Designing a minibinder against a DUF1398 protein

Our target is a DUF1398 domain-containing protein from Pseudooceanicola.

The target sequence: MADIEKAHAVVDPDGVNDYLSALRQLGVAYYVSHICDGHSDFYDAAGNKLSTAPIHDRLTVAEQVDPKAAKLALGQHGRGETDYLTFARQLADAGIETWLMDPRARTCTFCCRAGEKLFSAPL

The starting binder: MSPDRRFRSRLKELIEQLEMMLEKLREDPGDVDFREVIILILELIAILRKNPGRAKKPFRRFRKLLQKFIRFFENYERARRRRRERRERERH

Backbone model:
């Protein structure tokens, strides 16, 4: 995953900085991806919302939360060991409902069904 | 179809759609709903973030299209501001 301390163009293999800049230029304050079906909600600073369509069949998100399992799944996915749906199923089983992308803070925050913030990781 | 292949296919479809819409913008800027292009770009960014490092060639293609769109968007906003300023001067 991208390391902010190594934020040189040479160490940005996925082009994350270009995408974060584009999000800011388009007026996006943050966006939220939903584990259950993969759709995303994009918000501007005034709170206006744009929603995308679901990208996969619905997954059941567990009520029981397991942040250690979620962090393990994130690490495995970041290393390329899992495809996205495998990753999404692992997060759903760990009780992760949403992940919030903040282009200004350059963070991704993972939340459970009750809306509690469980942990954050750098973008 | 495997889930990974489904995501790569979806990504390819969206990139092709974006390419087509940008060509329409170049040919006839008044014929394209600008919001539809923005929504498509946002969807592609979200998909890209879900699949770091997995579809490098489509991601490079999308990055080029995104750069083209951002330049077009900046020019579009500049032209819109100039039309608005001209209309305000003509009222006075």
């Amino acid at each position: 995953m991208a390391d902010i301390e190594k934020a040189h163009a040479v160490v940005d293999p996925d082009g994350v900085n270009d995408y974060l800049s584009a999000l800011r230029q388009l007026g996006v304050a943050y966006y939220v991806s939903h584990i259950c079906d993969g759709h995303s909600d994009f918000y501007d600073a005034a709170g206006n919302k744009l929603s995308t369509a679901p990208i996969h069949d619905r997954l059941t998100v567990a009520e029981q939360v397991d942040p250690k399992a979620a962090k393990l799944a994130l690490g495995q996915h970041g290393r390329g060991e899992t495809d996205y749906l495998t990753f999404a199923r692992q997060l759903a089983d760990a009780g992760i409902e949403t992940w919030l992308m903040d282009p200004r803070a350059r963070t991704c925050t993972f939340c459970c069904r009750a809306g509690e913030k469980l942990f954050s990781a750098p973008l | 179809m495997s889930p990974d292949r489904r995501f790569r296919s979806r990504l390819k479809e969206l990139i092709e759609q974006l390419e087509m819409m940008l060509e329409k913008l170049r040919e006839d800027p008044g014929d394209v709903d600008f919001r539809e292009v923005i929504i498509l770009i946002l969807e592609l960014i979200a998909i890209l973030r879900k699949n770091p490092g997995r579809a490098k060639k489509p991601f490079r293609r999308f990055r080029k299209l995104l750069q083209k769109f951002i330049r077009f968007f900046e020019n579009y906003e500049r032209a819109r501001r100039r039309r608005r300023e001209r209309r305000e001067r003509e009222r006075h």

Every structure and outcome here is a model's prediction, and none has been tested in the lab.

We begin with I45Q/R54E, and predicted affinity drops sharply relative to the starting design. On the binder's second helix, Ile45 lay against target Tyr19 and Leu23, while Arg54, in the following loop, hydrogen-bonded to the backbone of target Thr82 and touched Asp83. The variant cannot be placed reliably. A polar group on a greasy patch and an acid beside an acid are both plausible culprits.

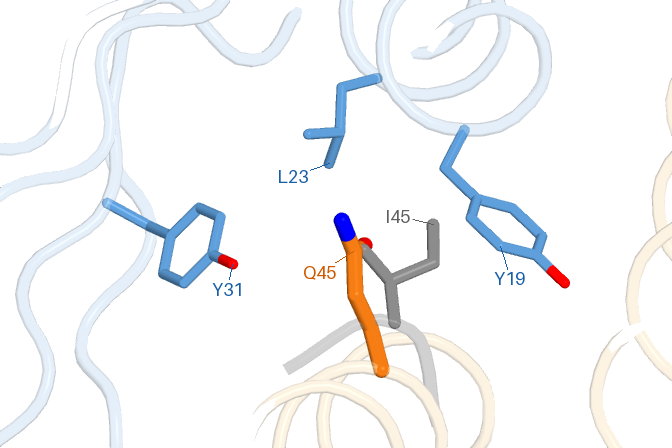
I45Q overlaid on the earlier pose near target Tyr19, Leu23 and Tyr31, with the old side chain gray, the new one orange and target residues blue. Only one of the repeated predictions is pictured each time, with dashes for its possible hydrogen bonds; only those that persist from model to model count as bonds in the text.

With D4N/E43Y/I70L, the binder is predicted to hold the target much more firmly. On the first helix, position 4 gives up its contact with target Asp83. Tyr43 keeps glutamate's contact with target Thr52 and also reaches Ile55, while Leu70, on the third helix, extends from target Leu26 to Ala22 and Gln25. Broader packing and the removal of an acid near an acid could both help. This becomes our parent sequence.

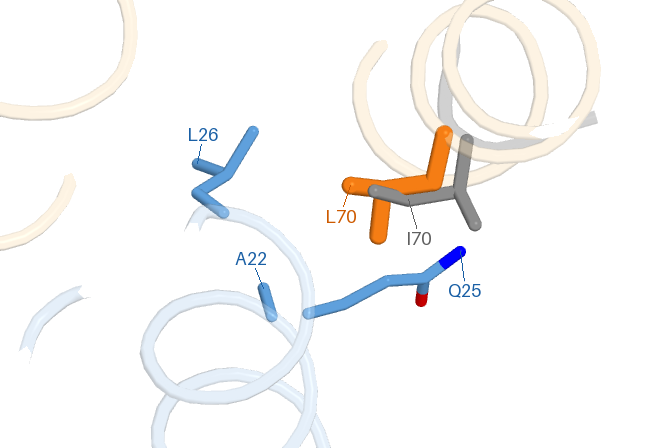
I70L beside target Ala22, Gln25 and Leu26.

Taken together, Y43E/A46E appear to strongly disfavor binding in the model. Glu46, on the second helix, hydrogen-bonds to target Ser33 and Ser40, where alanine made only glancing contact. But position 43 loses target Ile55, and binder Lys50 loses both Ile55 and its bond to Ser40. New hydrogen bonds may come at a neighbor's expense.

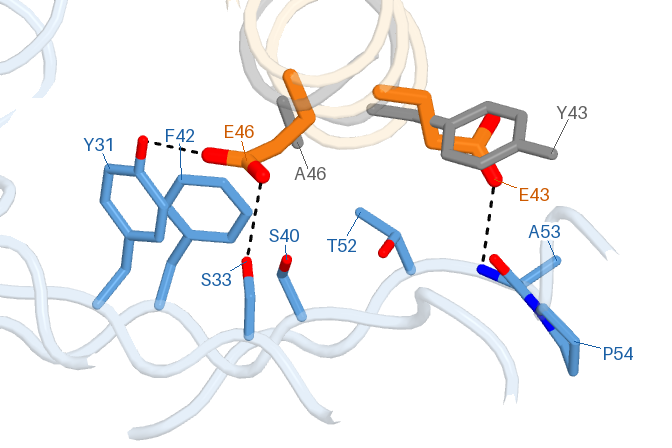
A46E and Y43E with target Tyr31, Ser33, Ser40, Phe42 and Thr52.

The M21V/E74R/H92N combination severely compromises predicted affinity, leaving no trustworthy pose. None of these binder positions had a steady hold on the target, so the contacts offer no explanation.

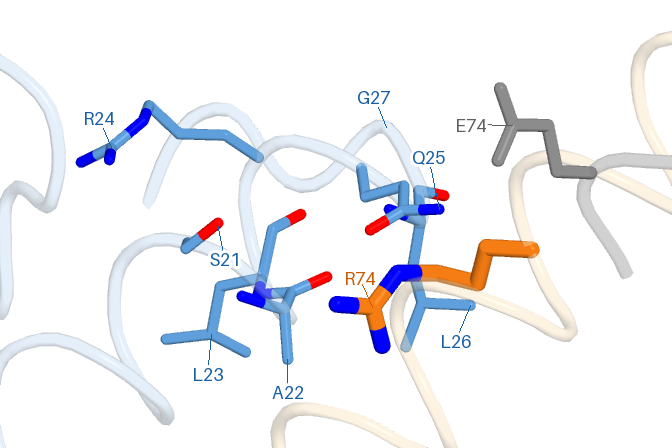
E74R overlaid on the earlier pose, near target Ser21 through Gly27.

H92N alone leaves predicted binding essentially unchanged. Neither residue at the binder's tail end engages the target, and a lost contact between binder Phe59 and target Asp14 seems to matter little. We keep the parent sequence.

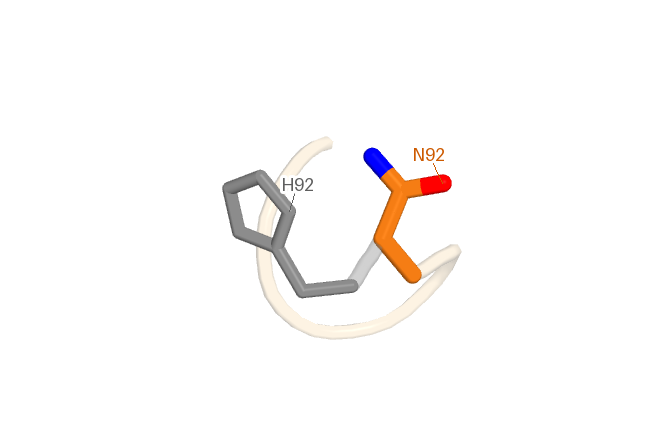
H92N with the old binder overlaid on the new pose and no target residue close enough to draw.

For K50N, the model expects binding to fall. Lys50, on the binder's second helix, hydrogen-bonds to target Ser33 and Ser40 and lies against Ile55, Tyr84 and Trp99. Asparagine keeps the aromatic contacts and a backbone bond to target His77, but loses the serines and Ile55, probably because it is too short.

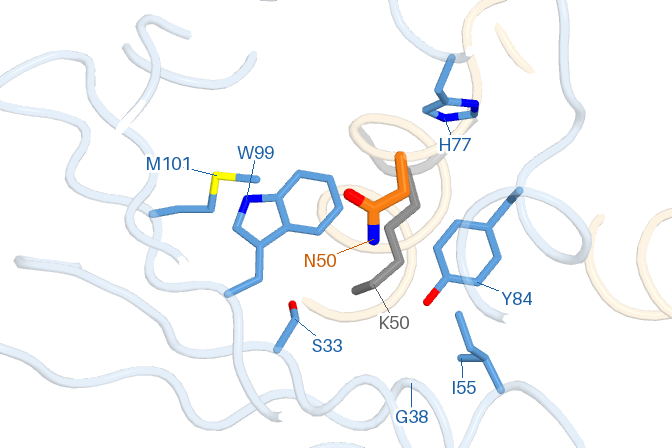
K50N among target Ser33, Gly38, Ile55, His77, Tyr84 and Trp99.

Following R54K, predicted affinity decreases. In the binder's loop, lysine loses arginine's bond to the backbone of target Thr82 and only grazes Asp83. The charge is the same, so arginine's reach and broad hydrogen-bonding head seem to matter.

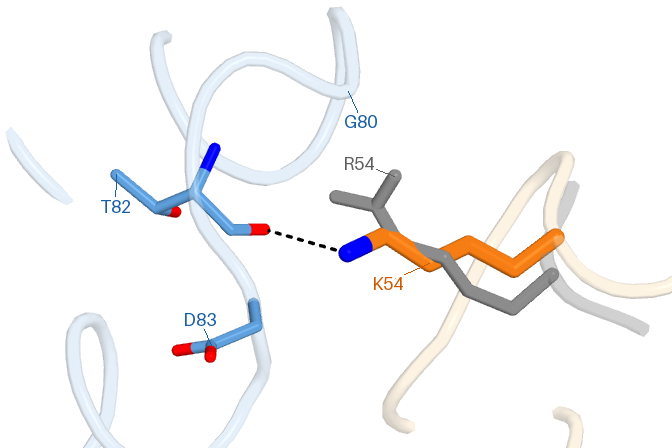
R54K beside target Gly80, Thr82 and Asp83.

With L42N, the modelled grip is far weaker, and no dependable pose emerges. Leu42, on the binder's second helix, rested against target Phe42. An amide is probably a poor fit for this hydrophobic spot, since burying it costs its hydrogen bonds to water.

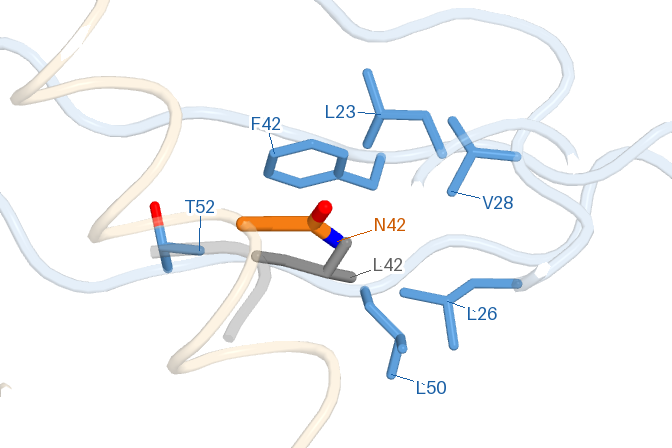
L42N overlaid on the earlier pose, near target Leu23, Leu26, Val28, Phe42 and Leu50.

As a set, P52S/K64L/F69M appear highly unfavorable for predicted binding. The binder's loop residue Pro52 touched target His77. On the third helix, Phe69 brushed target Leu26 and Lys64 had no steady partner. Losing proline might loosen the loop, but with the pose uncertain and the swaps combined, we cannot assign blame.

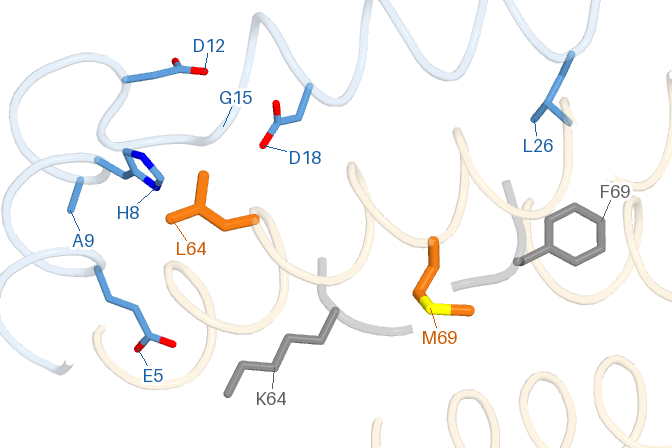
F69M and K64L overlaid on the earlier pose, with target residues including Asp12, Gly15, Asp18 and Leu26.

The A46E/R49F pair boosts predicted affinity. Glu46 bonds to target Ser40. One helical turn along, Arg49 had touched target Val16 and Tyr19, whereas phenylalanine settles against Tyr19, Leu20 and Met101, a nonpolar patch that should suit a ring. Binder Lys50 also gains a bond to the backbone of target Gly38, though it loses Ile55. Neither swap is tested alone, and both enter the parent sequence.

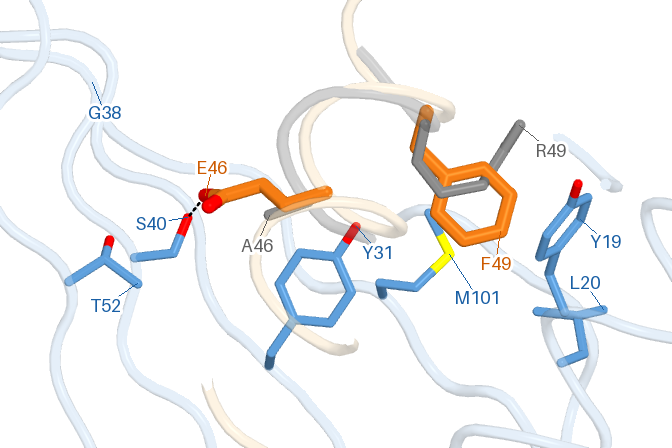
R49F and A46E with target Tyr19, Leu20, Tyr31, Ser40 and Met101.

L48I/F62Y weakens predicted binding. These positions, on the binder's second and third helices, touch target Tyr19 both before and after, while binder Ile38 loses target Leu26. Altered branching or the added hydroxyl may disturb the fit, but the contacts don't say which.

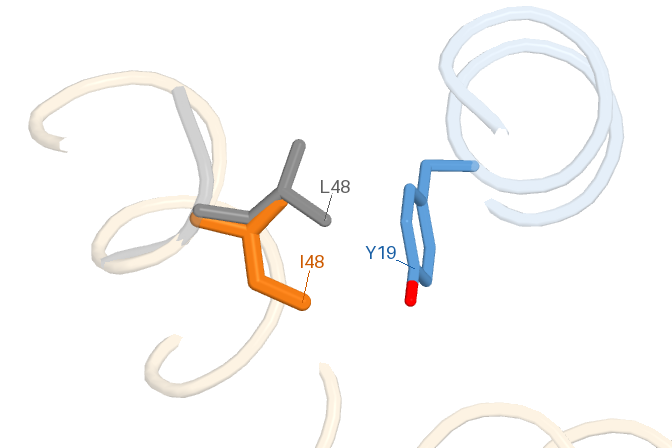
L48I beside target Tyr19.

For E46D, the model expects binding to rise. The shorter acid keeps the bond to target Ser40 and now touches and hydrogen-bonds to Tyr31. Binder Lys50 regains target Ile55, although binder Leu42 loses Val28. With charge unchanged, the gain probably comes from better placement of the carboxylate. Asp46 joins the parent sequence.

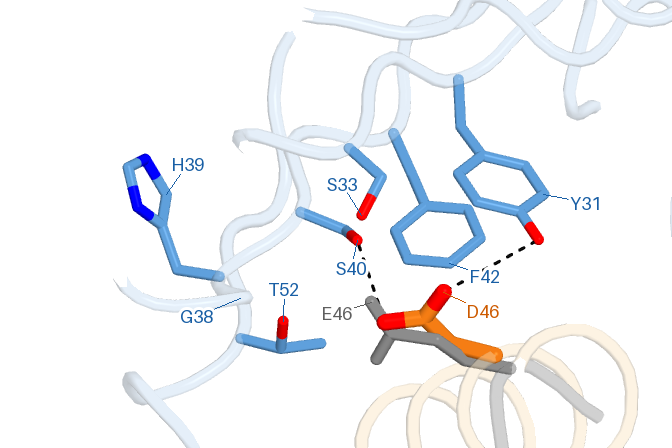
E46D with target Tyr31, Ser33, Ser40 and Phe42.

After E74R, predicted affinity is about the same, and the parent sequence stays. On the binder's third helix, glutamate had no steady contact, and arginine merely skims target Gln25. Since H92N was also harmless, suspicion for the earlier triple swap falls on M21V in the first helix, though it is never isolated and the parent sequence has since changed.

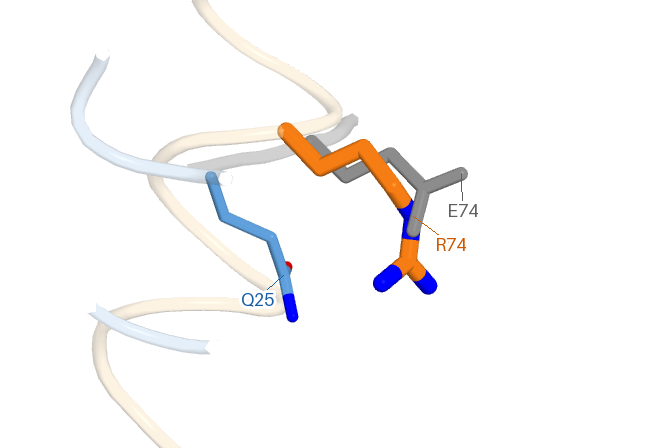
E74R near target Gln25.

With Q67F, the binder is expected to hold about as firmly. The ring, on the third helix, leans on target Asp18, which glutamine only grazed, while binder Phe73 loses target Leu26. An acid probably offers a phenyl ring little, and we leave this swap behind.

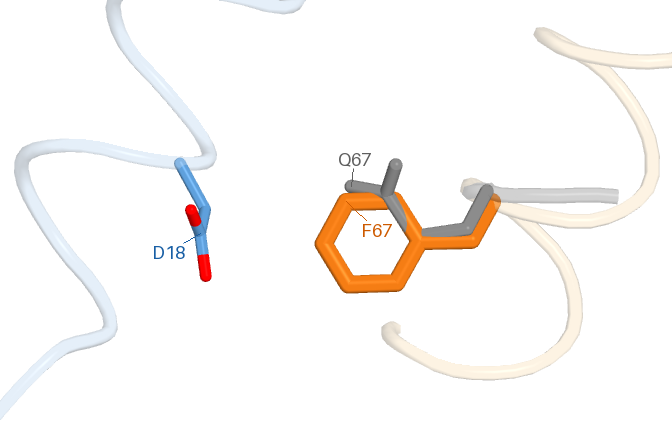
Q67F beside target Asp18.

Taken on its own, N51H appears neutral for predicted binding. Either side chain in this binder loop only brushes target Tyr84. Binder Arg63 gains a salt bridge to target Asp12, while binder Asp46 loses its bond to Tyr31 and Phe49 its contact there. These shifts may cancel, and the parent sequence stands.

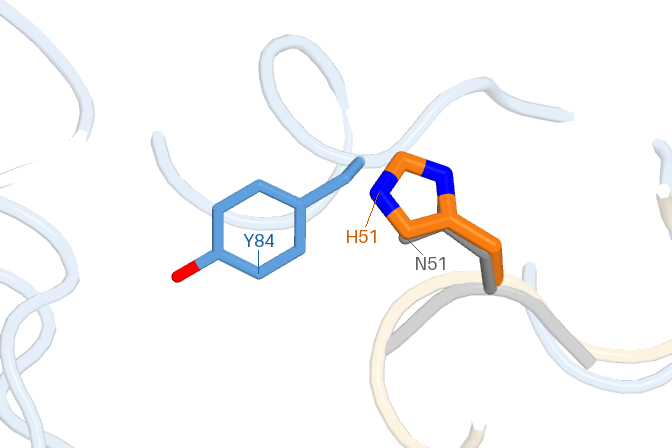
N51H near target Tyr84.

The K50N/P52R pair badly compromises predicted affinity. Asn50 loses target Ser33, Ser40, Gly38 and Ile55, and binder position 52 trades target His77 for Asp14 and Val16. Binder Phe49 also slips off Leu20 and Tyr31. New contacts from binder Tyr43 and Ile47 apparently cannot compensate.

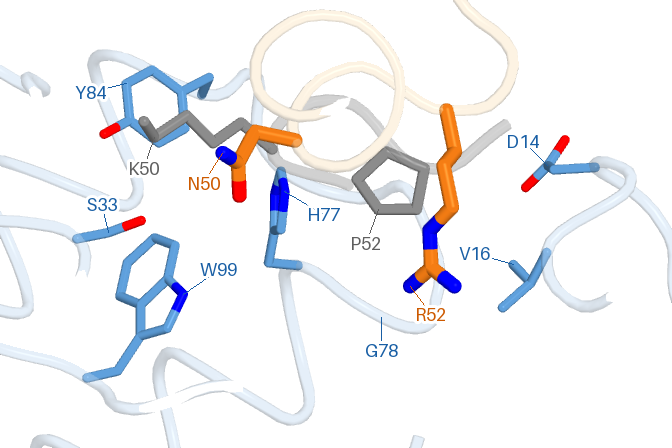
K50N and P52R with target Asp14, Val16, Ser33, His77, Tyr84 and Trp99.

K50N alone, on the current parent sequence, greatly weakens predicted binding. Asparagine retains only target Tyr84 and the backbone bond to His77, so a large drop doesn't need P52R. The penalty is steeper than in the earlier K50N round, perhaps because the Gly38 bond and the Trp99 contact now go too.

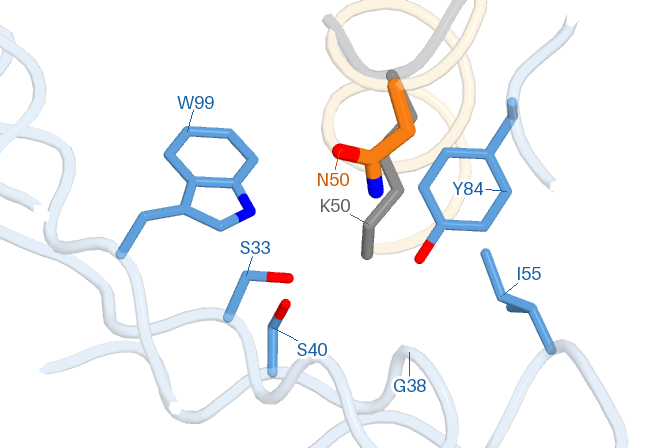
K50N among target Ser33, Gly38, Ser40, Ile55, Tyr84 and Trp99.

Our best design is therefore the one from the E46D round, carrying D4N/E43Y/A46D/R49F/I70L. It has a confidently modelled interface and is predicted to bind far better than the start.

Its sequence: MSPNRRFRSRLKELIEQLEMMLEKLREDPGDVDFREVIILILYLIDILFKNPGRAKKPFRRFRKLLQKFLRFFENYERARRRRRERRERERH

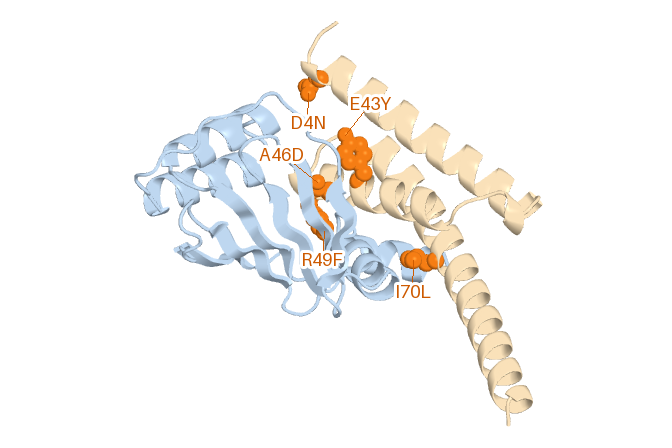
The final complex, with the target pale blue, the binder pale orange and the side chains changed from the start as orange spheres.

So what does this target want? The predictions favor a second helix that combines hydrophobic packing with precise polar contacts. Binder Leu42 covers target Phe42, Ile45 covers Tyr19 and Leu23, Tyr43 reaches Thr52 and Ile55, and Phe49 fills the patch around Tyr19, Leu20 and Met101. Among these, a short acid at binder position 46 bonds to target Tyr31 and Ser40, and a long lysine at 50 reaches past Tyr84 and Trp99 to the serines.

Beyond that helix, the favored design keeps Arg54 at target Thr82 and Asp83, Leu48 and Phe62 against target Tyr19, and Leu70 against target Leu26. The single swaps argue most clearly against an amide at binder position 42, a shorter residue at 50 and lysine at 54. Support for positions 43, 45, 48, 49, 62 and 70 comes only from combined swaps, and the changes tried at 51, 67, 74 and 92 bring no predicted gain.